# Changes to a minibinder against a 4Fe-4S single cluster domain-containing protein

The target was the 4Fe-4S single cluster domain-containing protein of Clostridium perfringens.

Target sequence: MEIDRIIFPINTLGLGDRVGIWTVGCPRRCFNCSNPELQQSNINSNINILNIIAALVPHKDKIQGVTLTGGDPFFQKEELSKLLSQIYENITKDIIVFTGYRLEELIEKNDKYINNSLDKISVLIDGEYREELNDGVGIRGSSNQRICVLNKEYYEVYKDAHLWERKVQNVFYRNNSMHIGIPIKYDNSDRL

Starting binder sequence: MEEDKTIEELAEEIMEETAEGIELLGPLFFFPHEVEMPDGRTIQFFLRKLGDEIEVEAVDTDTEETVAIFRLRREGSKLKLERIQ

Computed backbone of the complex, before any changes:
Amino acid sequence: MEIDRIIFPINTLGLGDRVGIWTVGCPRRCFNCSNPELQQSNINSNINILNIIAALVPHKDKIQGVTLTGGDPFFQKEELSKLLSQIYENITKDIIVFTGYRLEELIEKNDKYINNSLDKISVLIDGEYREELNDGVGIRGSSNQRICVLNKEYYEVYKDAHLWERKVQNVFYRNNSMHIGIPIKYDNSDRL
Amino acid sequence: MEEDKTIEELAEEIMEETAEGIELLGPLFFFPHEVEMPDGRTIQFFLRKLGDEIEVEAVDTDTEETVAIFRLRREGSKLKLERIQ
């Protein structure tokens, strides 16, 4: 599977200390993509899914959830299905996936890999990121996106996630930094 | 935080926790650890493979200054974490 990065822990893309997985590739050449650098394949990013699981299993007791984002995880639908099955079985059921697709579009495809992926996802954050609709709240990028709780066990956990305060996590290393989280709205107002 | 640990002891723990992940995933795996020190500083530990070397970097998150760098060294048949900064 083509992966840009894996980060543990992250605390800005869902509840608790989570594993973040950024996938490569997007089915759309969208102008509003929040990660435009991840729209194209990078051959140096191809990772064996079983190696991802082997790296995570020693930390299982500390992993409170897994979040998939980056490009669009459904761009690699067959590999996504395998990865989500492995995470679900071996790590956690608290699985969040960000996608530019609508849930209805994914269901209408009636694809065996997409259907299996939807069966493993607890929360789907669906719809295109639109910078002009970034309202500065919740774990969705913009107000047109939805927080779809697909696993009823997580409804009480995520029912108000559209109201959560946004955070940014900073990772510092030699001559570099990474900023992990949903972008703060670039508004001309006195917002926080 | 039930134990007061040195930066050196914390760096060894981070290395022990992440070395297998770095071996399996290489430069794509990031394992940042923040620890609140007894002196009130928040120190981020970051383990990374840089070419053939593995480094642990400790950064004060408030000042963004590097407080220590450690490098994994082979000493005969053993691996040892050496402070280089």

All structures and binding outcomes below were predicted computationally, and none was measured experimentally.

## Glu17Tyr

Glu17, in the binder's first helix, formed a salt bridge with target Lys62 and a backbone hydrogen bond with target His59. Replacing it with tyrosine left predicted affinity about the same, and the starting design was retained. Tyr17 lost both interactions but lay against His59, which may have compensated.

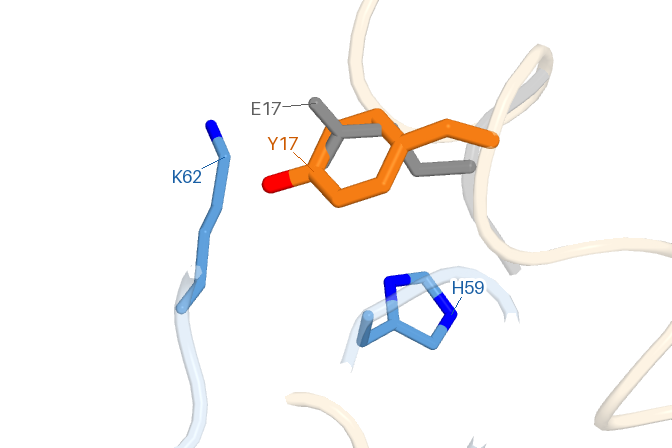
Glu17Tyr with target His59 and Lys62, showing the old side chain in gray, the new one in orange and target residues in blue. Each close-up shows one of several predicted models, with close polar atoms joined by dashes; the text counts only contacts that most of the models share.

## Leu25Trp

In the same helix, binder Leu25 rested against Asn51, Ile52 and Ala55 of a target helix. The tryptophan mutant came out far behind the starting design in the prediction and was dropped. It could not be placed reliably on the target, so its contacts were unknown. The indole ring was probably too large for a space that accommodated leucine.

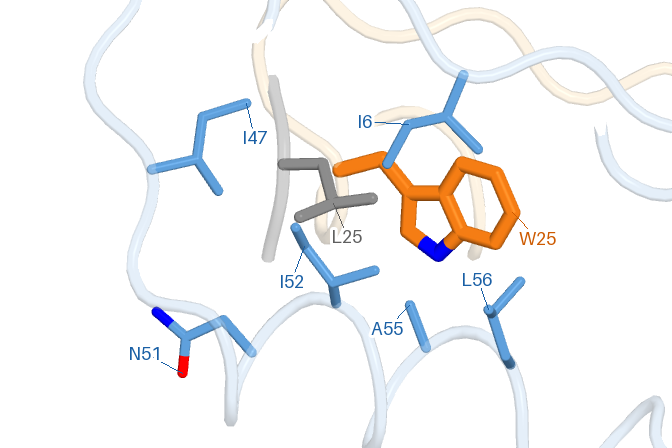
Leu25Trp with target Ile6, Ile47, Asn51, Ile52, Ala55 and Leu56.

## Lys80Ile

Lys80, in the binder's fifth strand, had no lasting contact with the target. The change to isoleucine made no appreciable difference to predicted binding and was not kept. Ile80 also stayed clear of the target, consistent with a position outside the interface.

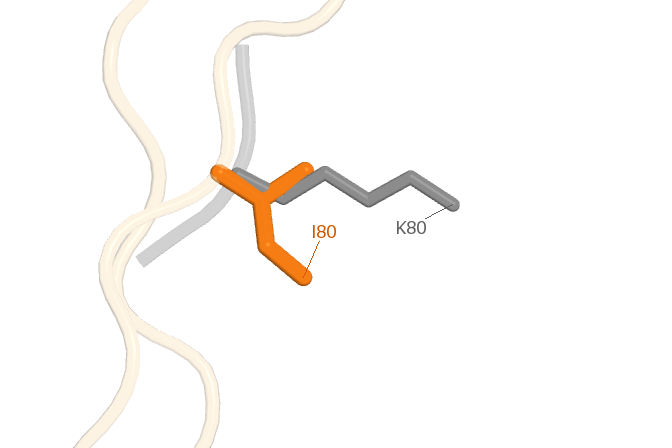
Lys80Ile, with no target residue close enough to be drawn.

## Arg48Asn

Arg48, in the binder's second strand, only grazed target Tyr173. With asparagine there, the mutant was level with the starting design in the prediction and was set aside. Asn48 made no persistent contact. Target Arg174 lost its packing against binder Glu57 but also its proximity to the like-charged binder Arg71, and these effects may have cancelled.

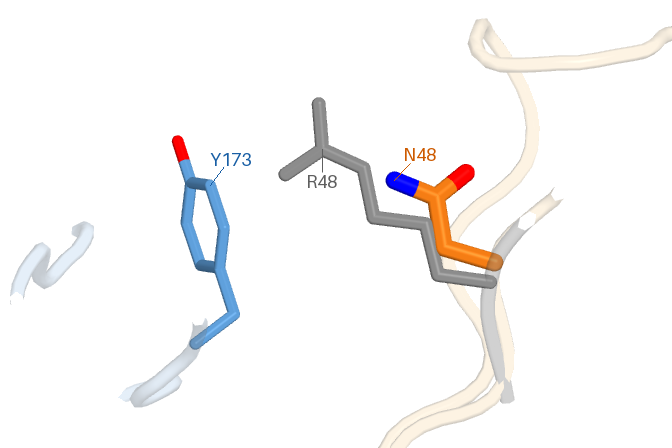
Arg48Asn with target Tyr173.

## Ala19Val

Ala19 lay in the binder's first helix, without regular contact with the target. Predicted affinity was higher with valine, and this mutant became the best design so far. Val19 did not engage the target either, so the contacts did not explain the gain. Better packing within the binder was one possibility.

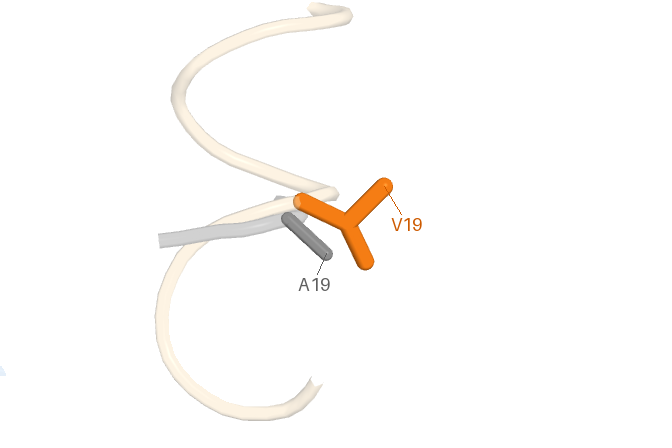
Ala19Val, with no target residue near enough to be shown.

## Phe30Leu

Phe30, in the binder's first strand, made backbone hydrogen bonds to target Ile6 and Phe8, pairing the strands of the two proteins. Its ring lay against target Arg5, Ile7 and Met178. The change to leucine was predicted to strengthen binding greatly and was carried forward alongside Val19.

Leu30 kept the same partners, and neighbouring binder Phe31 gained a contact with target Pro9. Removing the bulky ring may have let the paired strands settle together more comfortably.

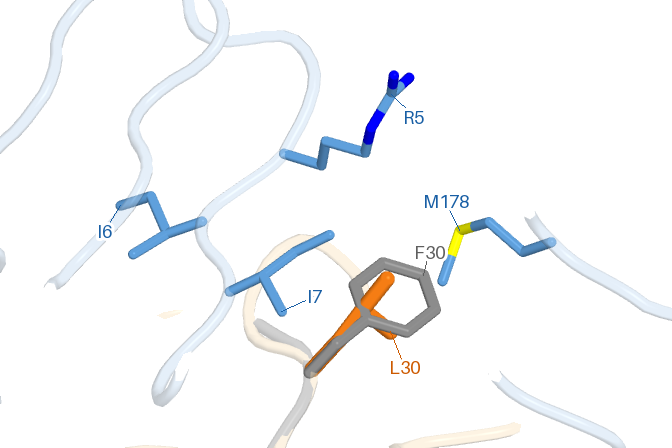
Phe30Leu with target Arg5, Ile6, Ile7 and Met178.

## Leu24Asn

Binder Leu24, in the first helix, covered target Ala54 and Ala55. Asparagine gave a much lower predicted affinity than the best design so far, and leucine stayed. Asn24 lost hold of the target, and although binder Phe29 reached Ala55, the Phe31 contact with Pro9 disappeared. A short polar amide was probably a poor cover for the alanines' nonpolar methyl groups.

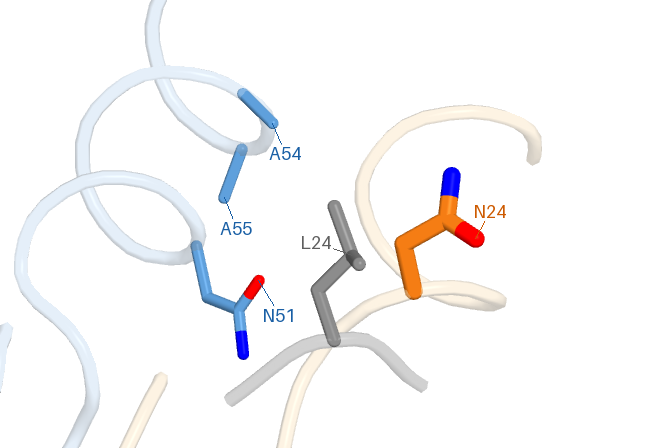
Leu24Asn with target Asn51, Ala54 and Ala55.

## His33Gln

His33, in the binder's first strand, had no sustained contact with the target. The glutamine mutant came out behind the best design so far in the prediction and was discarded. Gln33 brushed target Phe8 and Pro9, while binder Phe31 lost its contact with Pro9. The change may have disturbed the fit at this end of the strand pairing.

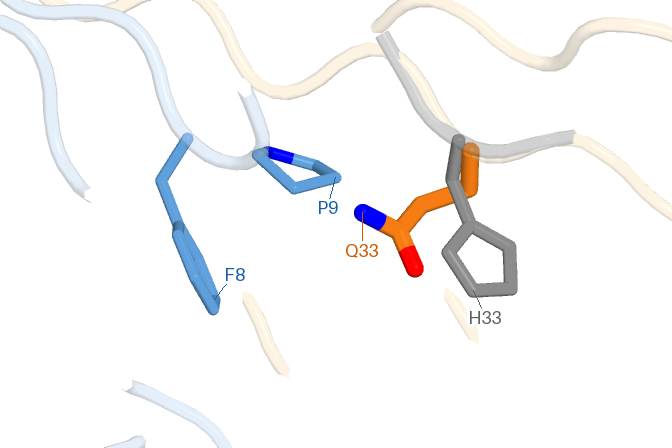
His33Gln with target Phe8 and Pro9.

## Gln44Tyr

Gln44, in the binder's second strand, lay against target Val171 and hydrogen-bonded to the backbone of target Phe172. Tyrosine was predicted to weaken binding sharply and was not adopted. No dependable bound arrangement emerged for this mutant. A rigid ring probably could neither fit the site nor reproduce the hydrogen bond of the flexible amide.

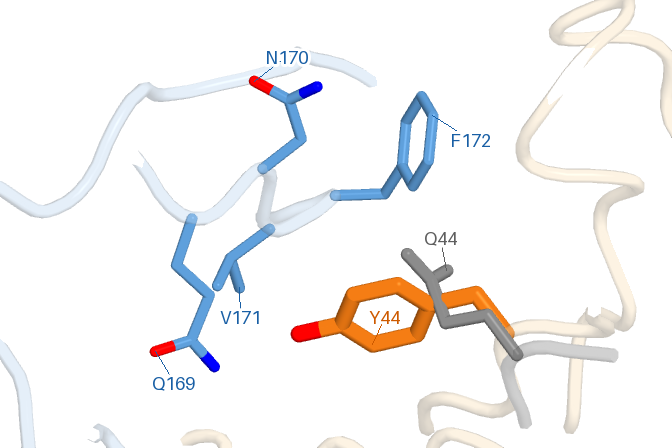
Gln44Tyr with target Gln169, Asn170, Val171 and Phe172.

## Gly21Ala

Gly21, in the binder's first helix, made only marginal contact with target Ala55. The alanine mutant came out ahead in the prediction and became the best design so far, retaining Val19 and Leu30.

Ala21 sat against Ala55, and target Ile6 now touched binder Leu25 instead of Phe29. The added methyl group probably filled a small gap between the helices. Alanine also favors helix formation more than glycine does, which may have helped.

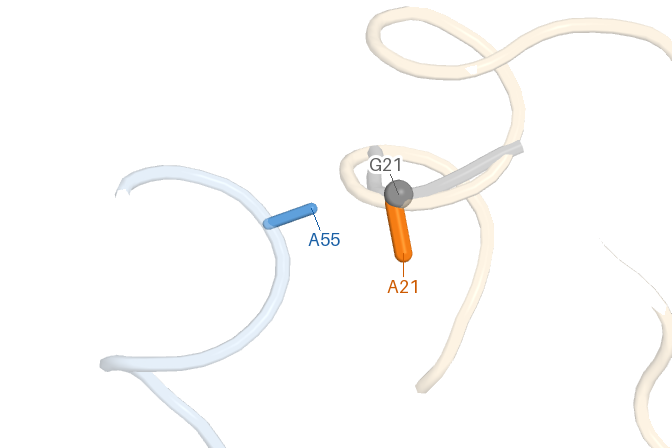
Gly21Ala with target Ala55.

## Phe46Leu

Binder Phe46, in the second strand, contacted target Val171 and Tyr173. Predicted affinity was lower with leucine than in the best design so far, so phenylalanine remained. Leu46 kept both partners, and contacts appeared from binder Phe29 to target Ile6 and from binder Gln44 and Thr61 to target Phe172. Despite these additions, the smaller side chain may have covered Val171 and Tyr173 less well than the flat aromatic ring.

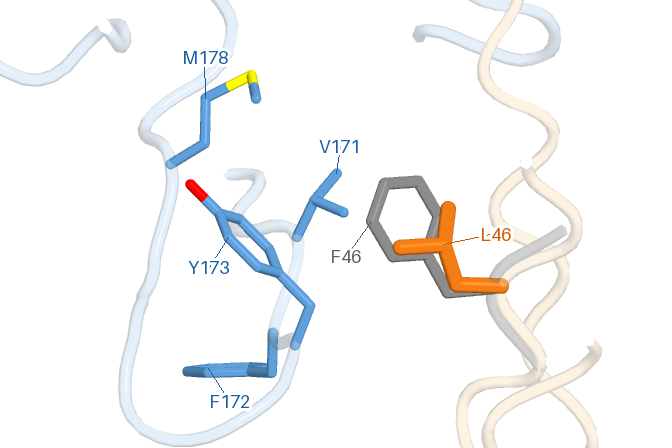
Phe46Leu with target Val171, Phe172, Tyr173 and Met178.

## Thr61Val

Thr61, in a binder loop, lightly touched target Phe172. Valine left predicted binding essentially unchanged and was not carried forward. Val61 made the same glancing contact, suggesting that exchanging a hydroxyl for a methyl mattered little at the rim of the interface.

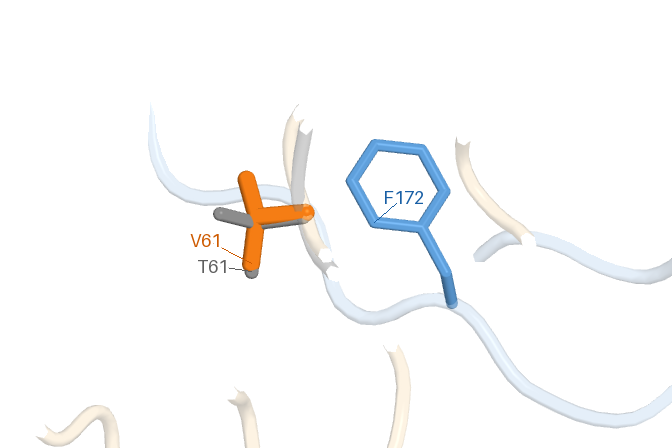
Thr61Val with target Phe172.

## Ile84Val

Ile84, in the binder's fifth strand, made no consistent contact with the target. The valine mutant roughly tied with the best design so far in the prediction, and isoleucine was kept. Val84 likewise remained unengaged, and a contact gained between binder Leu28 and target Ser45 brought no evident benefit.

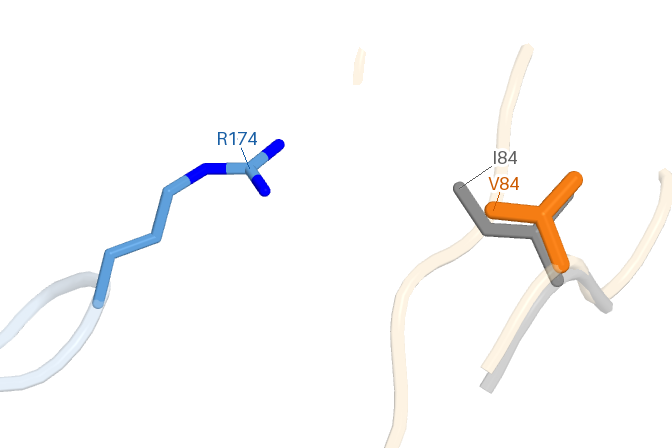
Ile84Val with target Arg174.

## Leu30Gln

Binder Leu30 now lay against target Ile7 and Met178 while its backbone paired with Ile6 and Phe8. With glutamine, predicted affinity was similar to that of the best design so far, which kept leucine.

Gln30 preserved the backbone hydrogen bonds but lost the side-chain packing. This suggested that the earlier gain from Phe30Leu owed more to removing the ring than to leucine's hydrophobic contacts.

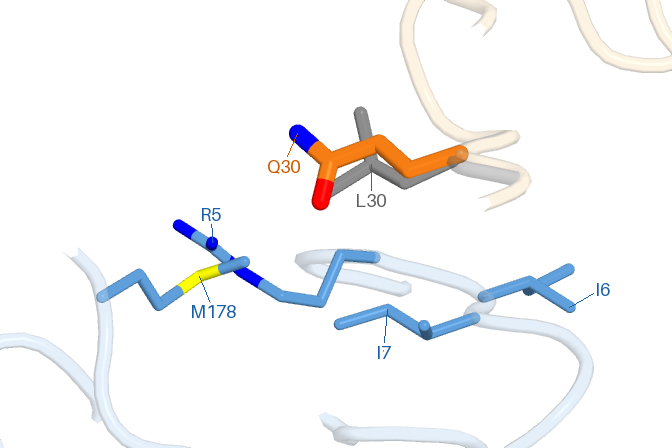
Leu30Gln with target Arg5, Ile6, Ile7 and Met178.

## Glu57Tyr

Glu57, in the binder's third strand, lay against target Tyr173 and Arg174 and hydrogen-bonded to the Arg174 backbone. The tyrosine mutant fell far behind the best design so far in the prediction and was dropped.

Tyr57 touched both residues and hydrogen-bonded to Arg174, but the original bond to the backbone was gone. Among other shifts, binder Gln44 left target Val171 and bonded to the Asn170 backbone, and binder Ile69 lost Arg174. The ring probably displaced its neighbours, and losing a negative charge near Arg174 may have added to the cost.

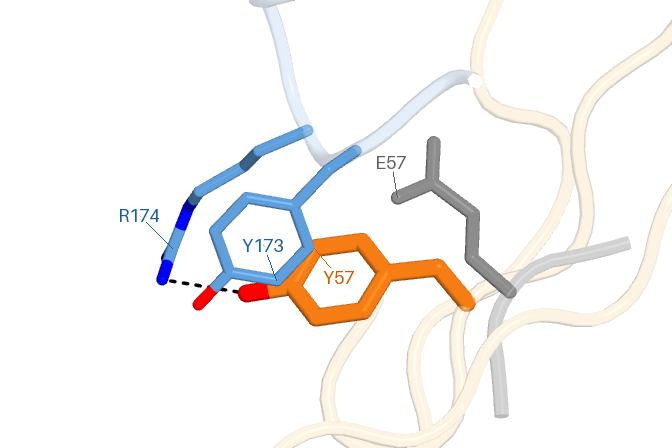
Glu57Tyr with target Tyr173 and Arg174.

## Arg48Ile

By this stage, binder Arg48 rested against target Tyr173, though it was also near the like-charged target Arg174. Isoleucine was predicted to weaken binding greatly relative to the best design so far and was not kept.

Ile48 only skimmed Tyr173, and binder Ile69 lost Arg174, while binder Phe29 and Thr61 gained contacts with target Ile6 and Phe172, respectively. Asparagine had been tolerated here when Arg48 was scarcely engaged. The long arginine side chain may have become more useful since then, or isoleucine's branched shape may have fitted poorly. The differing backgrounds left this unresolved.

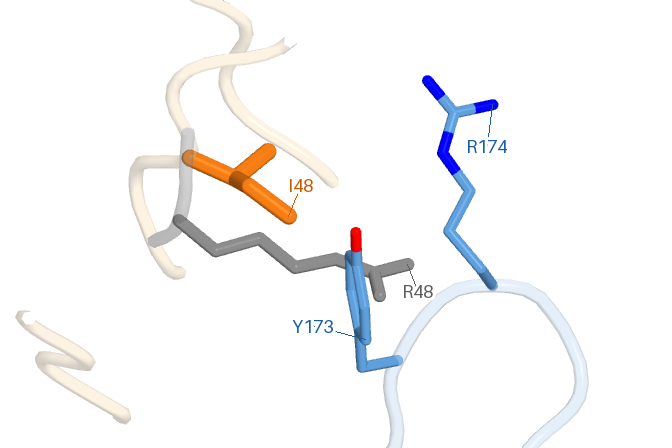
Arg48Ile with target Tyr173 and Arg174.

## Final design

The best design overall was Ala19Val/Gly21Ala/Phe30Leu. Its predicted affinity was much higher than that of the starting design, and its interface was modelled with confidence.

Final binder sequence: MEEDKTIEELAEEIMEETVEAIELLGPLFLFPHEVEMPDGRTIQFFLRKLGDEIEVEAVDTDTEETVAIFRLRREGSKLKLERIQ

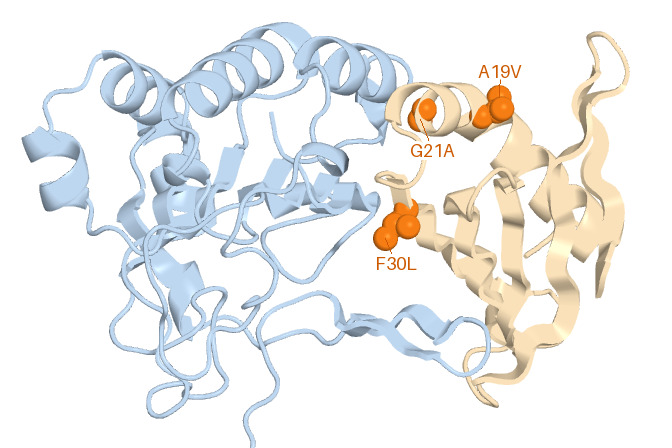
The final complex, with the target in pale blue, the binder in pale orange and side chains that differ from the start as orange spheres.

## What the predictions favored against this target

Against the target helix bearing Ile52, Ala54 and Ala55, the predictions favored closely fitted nonpolar side chains: alanine at binder position 21 and leucine at 24 and 25. A short polar residue at 24 and a bulky ring at 25 were strongly disfavored.

Along target Ile6 to Phe8, the modelled binder paired through its backbone at positions 28 and 30. Position 30 favored a moderately sized, nonaromatic side chain, which could be polar. Both changes that cost binder Phe31 its contact with target Pro9, including His33Gln, lowered predicted affinity.

Along target Val171 to Arg174, the predictions favored binder Gln44 and Glu57 for hydrogen bonds to the target backbone, aromatic Phe46 for packing, and arginine over isoleucine at 48. The changes to avoid were tyrosine at 44 or 57 and leucine at 46.

Elsewhere, valine was preferred to alanine at binder position 19 for reasons the contacts did not reveal, and the changes tried at 17, 61, 80 and 84 mattered little. Overall, the predictions favored small adjustments of fit that preserved backbone hydrogen bonds and avoided new rings in the core of the interface.